Biochemist: The site on this DUF2795 domain-containing protein mixes small alanines and serines with methionine and charges of both signs. How does a minibinder cover so little grease while satisfying the polar groups?

The target is MARAFGKMRSHEEKPEYQPSKKGGAEAMNAPSAAKIASLFSGVDFPASSHELKNYAQGRASDEEMRVIEKFHDHTYRDMSDVAKEVGRVT

The starting binder is SSDDEELLDEAYNRASELLRSGDDDVETIAESIKEIFDEVENPNLAEIVAFSIFEVLQEFGFTNLTELIDALAELDPALARMFRKFLEDEDLS

Folding the sequences together gives this model.
């Protein structure tokens, strides 16, 4: 389990909870795959790769579109499937 | 967008803090997970939150996942089904 903390410079030994603290948030950030997948929060699943790519038009940044364009031809059941696909292509 | 990303970071941090505390009482952990999950109104975001919490559990080497899922089923059957699916999907590659 030390590996869950392997990227942290600080072990968060401070006793206080500090919501939305950007300085330490980098070590405690949700995975980028989850963040890119969250773009599709308005999608009705199941959804095809074509439907996801169309939905992303005008919503995703250029960098996000480069990732989304790599999604394979598949029916995505839910948001976790999208997050896994982001992880695979990045 | 940025609000969704902050919500995901917050949920991830709360799950990490919960497990770092060293409390391995399955029912207490299940109640805390449900509290984190319930704060998310959008169902697609809620599933990503649940998935992120599941990943934290795995990173911490939580060995009582079956017991935890059973406890979650008492609180929120849909959340328990999500965790069960995530666990089953781990064997697909």
């Amino acid at each position: 389990m030390a590996r869950a903390f392997g990227k942290m410079r600080s072990h968060e030994e401070k006793p206080e909870y500090q919501p939305s603290k950007k300085g330490g948030a980098e070590a405690m950030n949700a995975p980028s795959a989850a963040k890119i997948a969250s773009l599709f929060s308005g999608v009705d699943f199941p959804a095809s790769s074509h439907e996801l790519k169309n939905y992303a038009q005008g919503r995703a940044s250029d960098e996000e579109m480069r990732v989304i364009e790599k999604f394979h031809d598949h029916t995505y059941r839910d948001m976790s499937d999208v997050a896994k696909e982001v992880g695979r292509v990045t | 967008s940025s609000d969704d990303e902050e919500l995901l970071d917050e949920a991830y941090n709360r799950a990490s803090e919960l497990l770092r505390s060293g409390d391995d009482d399955v029912e207490t952990i299940a109640e805390s997970i449900k509290e984190i999950f319930d704060e998310v109104e959008n169902p697609n975001l809620a599933e990503i939150v649940a998935f992120s919490i599941f990943e934290v559990l795995q990173e911490f080497g939580f060995t009582n996942l079956t017991e935890l899922i059973d406890a979650l089923a008492e609180l929120d059957p849909a959340l328990a089904r999500m965790f069960r699916k995530f666990l089953e999907d781990e064997d697909l590659s």

Structural biologist: Every structure and binding outcome we discuss is a computational prediction, not a measurement. Each variant mutates the best binder so far, called the parent sequence.

Biochemist: Take E47A/F62Y/K85R. Binder E47 hydrogen-bonds to the target's M79 backbone, K85 forms a salt bridge with target D78, and F62 has no steady partner.

Structural biologist: That is a large predicted loss, with no reliable bound arrangement. Alanine cannot make glutamate's hydrogen bond and arginine changes the salt bridge geometry, but their effects cannot be separated.

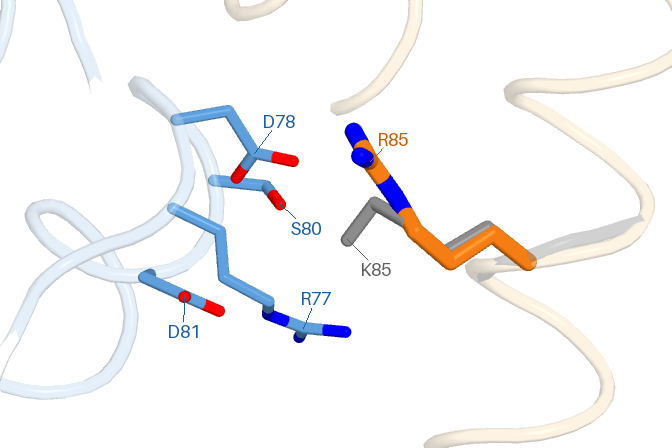
K85R overlaid on the parent's pose near target R77, D78, S80 and D81, with the old side chain gray, the new orange and target residues blue. These views use one predicted model apiece and draw its polar contacts as dashes; only those that persist from model to model count as bonds in the text.

Biochemist: What about E5D/L8I, in helix 1? Both original residues lie against target K35, and L8 also meets target A34.

Structural biologist: This is predicted to be beneficial and becomes the parent sequence. Those contacts persist as the binder shifts, and its K85 gains a salt bridge to target D81. Shortening E5 may also ease repulsion from target E64.

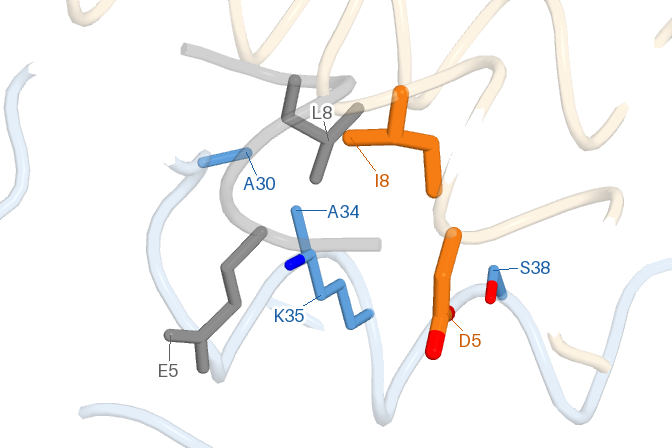
E5D and L8I beside target A34, K35 and S38.

Biochemist: In D9E/D24L, binder D9 starts out paired with target K35, while loop residue D24 grazes target F5.

Structural biologist: The prediction is strongly deleterious. E9 keeps the salt bridge and L24 finds no partner, but binder K85 loses target D81, and binder T63 loses target K7 and R9. Perhaps the longer acid pushes the binder out of register.

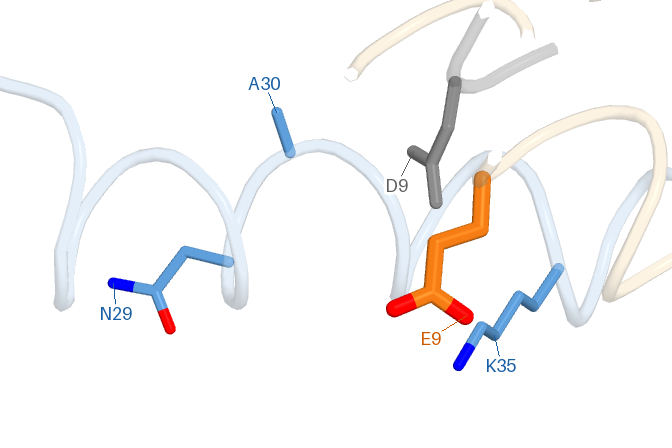
D9E near target N29, A30 and K35.

Biochemist: And Y12F/E59P/F86L? Y12 rests on target A30 and P31, E59 skims the target loop around K22, and F86 covers target S80.

Structural biologist: It is predicted to be neutral, so the parent sequence stands. F12 meets target A27 and P31, P59 meets target G23, and L86 only brushes target S80 and K84. Gains and losses may cancel.

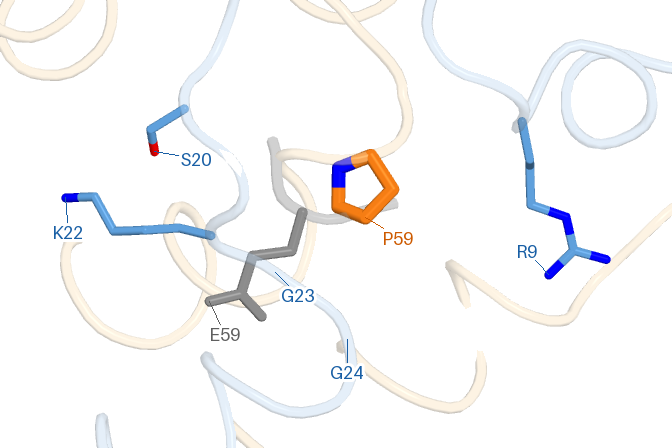
E59P near target S20, K22 and G23.

Biochemist: Consider D5Q/K85N. D5 touches target K35; K85 bridges target D78 and D81 and hydrogen-bonds to S80.

Structural biologist: A large loss is predicted, and no dependable pose emerges. Both mutations remove a charge complementary to the nearby target surface, and asparagine is probably too short to replace lysine.

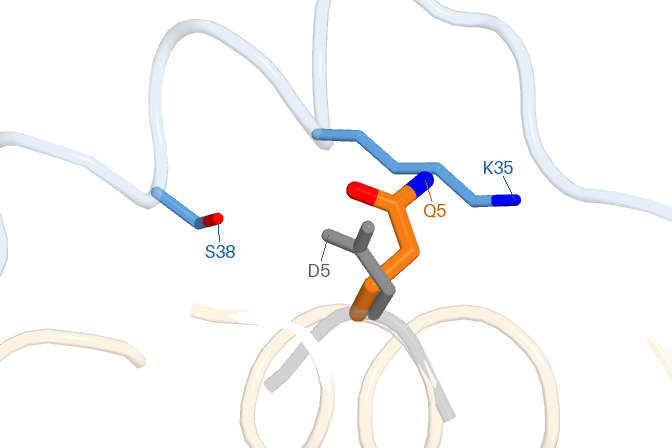
D5Q overlaid on the parent's pose near target K35 and S38.

Biochemist: How does D4N/Y12E/T63E fare? D4 is at the fringe of target S38 and S41, Y12 lies on target A30 and P31, and T63 bonds to the target's K7 backbone and touches R9.

Structural biologist: It gives a predicted gain, and all three mutations carry forward. N4 hydrogen-bonds to the target's S38 backbone, E63 lies against target K7, and E12 has no stable contact. An amide can donate to a backbone carbonyl where aspartate cannot, which may contribute.

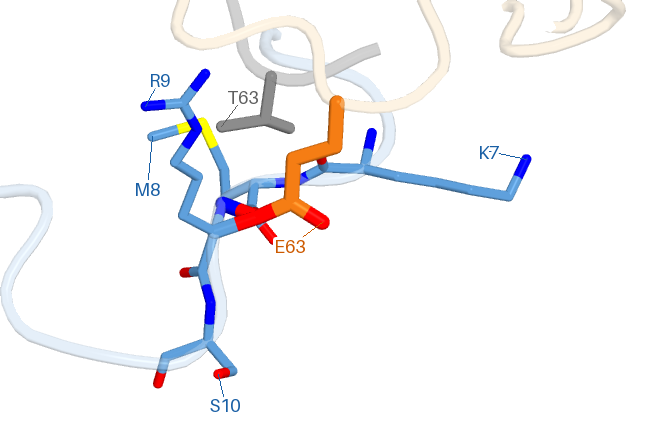
T63E beside target K7, M8 and R9.

Biochemist: Now I48V/T66E. I48, in helix 3, nestles against target A34, A37 and M79; T66 makes no lasting contact.

Structural biologist: This variant is predicted to be deleterious. V48 keeps those neighbors and adds target S38, while E66 stays unengaged. The contacts do not explain it, though valine may fill the space less well.

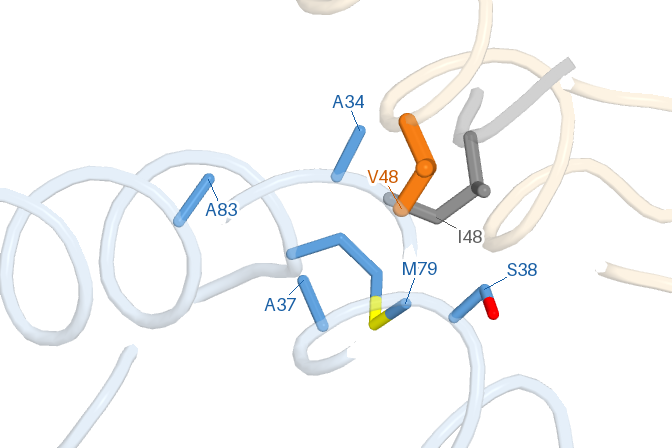
I48V among target A34, A37, S38 and M79.

Biochemist: What of L19F/E47V/F60H? L19 has no regular target partner, F60 brushes target M8, and E47 bonds to the target's M79 backbone despite sitting near acidic D78.

Structural biologist: The predicted loss is large. Neither F19 nor H60 engages the target. V47 touches target M79 and S80 but cannot make the hydrogen bond, which may matter more than relieving the repulsion.

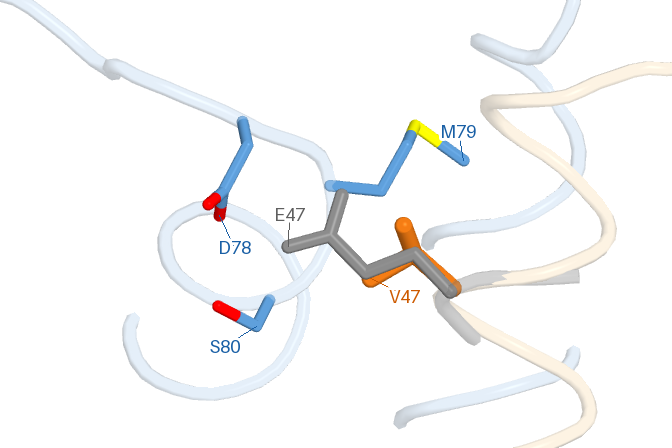
E47V beside target D78, M79 and S80.

Biochemist: Suppose it is E47V/F60Y, changing the same contacts at target M79 and M8 but leaving binder L19 alone.

Structural biologist: That is predicted to be deleterious, though less severely. V47 again lacks the backbone bond, and Y60 has no steady contact. The milder result could reflect keeping L19 or having tyrosine rather than histidine at 60.

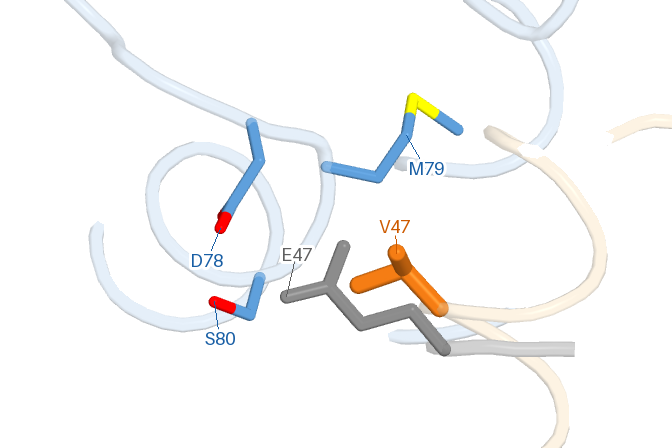
E47V next to target D78, M79 and S80.

Biochemist: Then I48W/F60I, replacing the isoleucine on target A34, A37 and M79 and the ring near target M8?

Structural biologist: Here the models give a large predicted loss and no trustworthy complex. Tryptophan is plausibly too bulky against the target helix, although F60I could contribute.

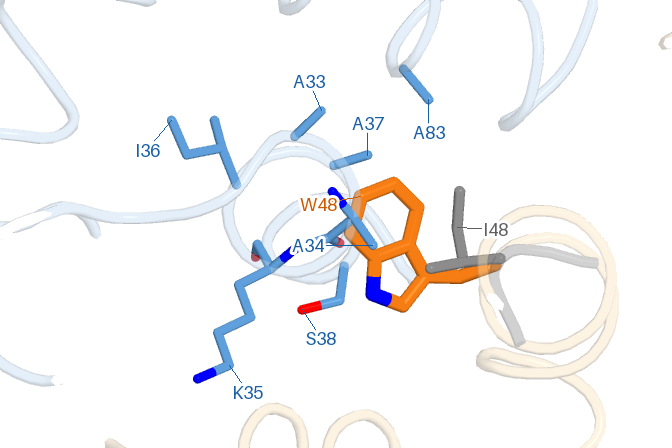
I48W overlaid on the parent's pose near target A34, A37 and S38.

Biochemist: E47S/F51W alters the glutamate bonded to target M79 and a phenylalanine resting on target A83.

Structural biologist: It is predicted to be strongly deleterious. W51 spreads over target A33, A34, S80 and A83, but S47 hardly reaches target M79 and S80. The broader ring apparently cannot make up for the lost bond, or is itself a poor fit.

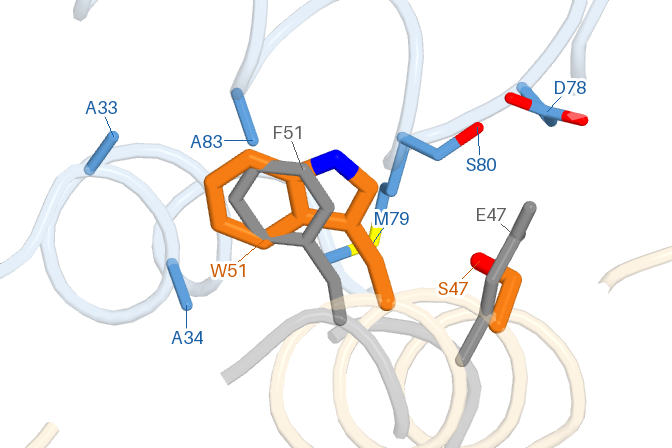
E47S and F51W near target A34, M79, S80 and A83.

Biochemist: And E47N/I48Y/E63W? E47 and I48 both contact target M79, and E63 lies on target K7.

Structural biologist: A large predicted loss results, without a credible pose. Asparagine may fall short of the backbone, and tyrosine may crowd the target's alanines. Neither is isolated from E63W.

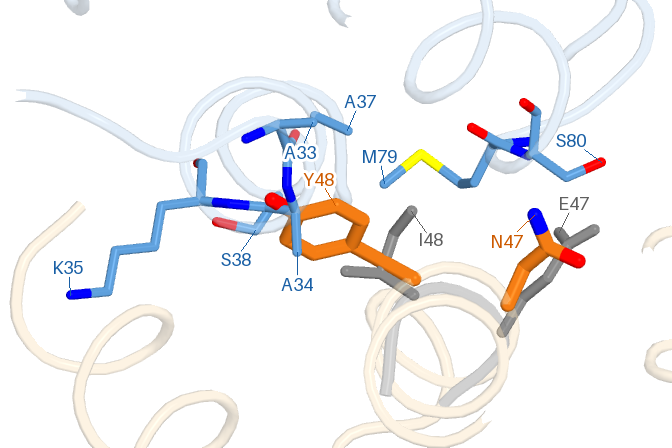
E47N and I48Y overlaid on the parent's pose near target A34, A37 and M79.

Biochemist: Take L19D/E59H/N64Q. L19 is free of steady target contact, E59 leans on target Y17, and N64 grazes target K7.

Structural biologist: The combination is predicted to be deleterious. Q64 reaches target F5 and M8, but H59 leaves target Y17 and D19 finds no partner. Losing the tyrosine contact may hurt, or aspartate may destabilize the binder's helix 1.

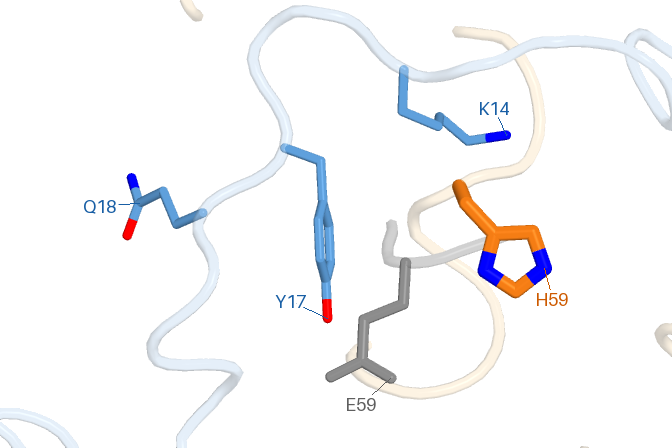
E59H near target K14, Y17 and Q18.

Biochemist: What happens with D5Y/N44S/E63F? D5 touches target K35 and E63 target K7. N44 hydrogen-bonds to the backbone of target S41 and V43 and contacts F45 and M79.

Structural biologist: That brings a predicted loss. Y5 adds target P31 and a hydrogen bond to target E64, but F63 disengages, S44 loses the backbone bonds, and binder E47 lets go of target M79. Serine is probably too short to hold this polar network together.

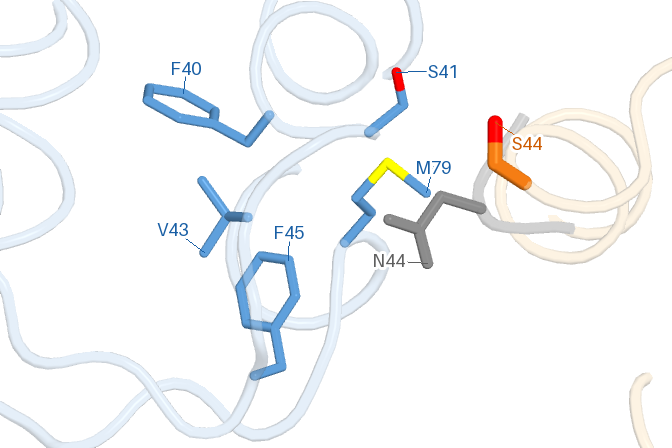
N44S beside target S41, V43, F45 and M79.

Biochemist: How about L45M/E59A/G61A? L45 only just reaches target S38 and S41, E59 contacts target Y17, and G61 skims target M8.

Structural biologist: These are predicted to be beneficial together, and they enter the parent sequence. M45 settles onto target S38 and S41, both alanines keep the earlier contacts, and binder N4 gains a hydrogen bond to target S41. Methionine's flexible reach may suit that surface, though no mutation is tested alone.

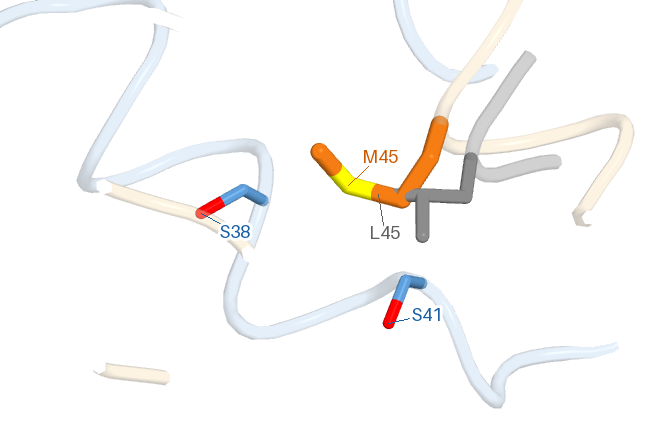
L45M beside target S38 and S41.

Biochemist: And L19F/I48V? L19 still has no consistent target partner, and I48 sits on target A34, A37 and M79.

Structural biologist: The outcome is a large predicted loss. V48 loses target A37, consistent with underfilling. F19 makes no steady contact, so any harm from it may arise within the binder's fold.

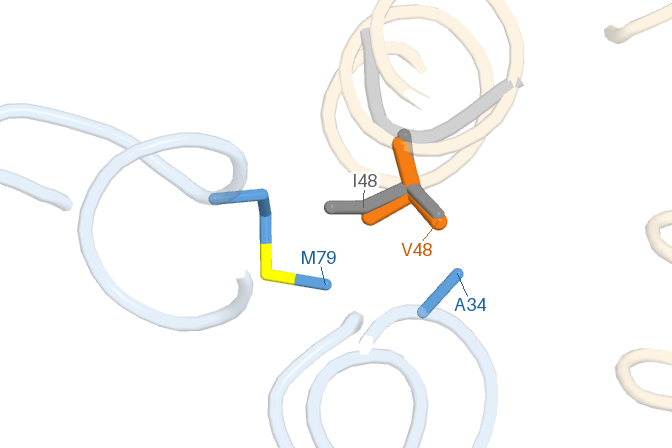
I48V near target A34 and M79, with the parent overlaid on the variant's pose.

Biochemist: Which design comes out best overall?

Structural biologist: The one carrying D4N/E5D/L8I/Y12E/L45M/E59A/G61A/T63E. It shows a large predicted gain over the start, with a confidently modelled interface.

Its sequence is SSDNDELIDEAENRASELLRSGDDDVETIAESIKEIFDEVENPNMAEIVAFSIFEVLQAFAFENLTELIDALAELDPALARMFRKFLEDEDLS

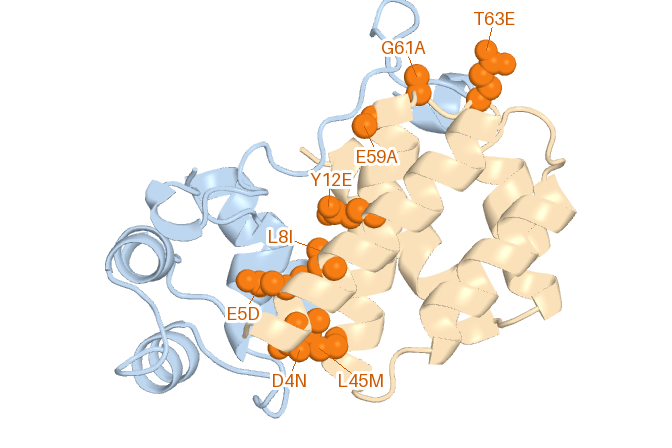
The final complex, with the target pale blue, the binder pale orange and side chains changed from the start as orange spheres.

Biochemist: So what does this target want from a binder?

Structural biologist: The predictions favor a fitted nonpolar center flanked by hydrogen bonds and complementary charges, though grouped mutations make each preference an inference. Binder I8, I48 and F51 cover target A34, A37, M79 and A83, while M45 reaches target S38 and S41. Amides at binder positions 4 and 44 bond to the target backbone from S38 to V43, and binder E47 bonds to target M79 and S80. Short acids at binder positions 5 and 9 face target K35, and binder K85 pairs with target D78 and D81. At the rim, alanine at binder position 59 suffices against target Y17.

The predictions argue against shrinking or enlarging binder I48, shortening N44, or replacing K85 or L19. They also disfavor replacing binder E47: despite its acidic neighbor on the target, every variant that changes it is a predicted loss.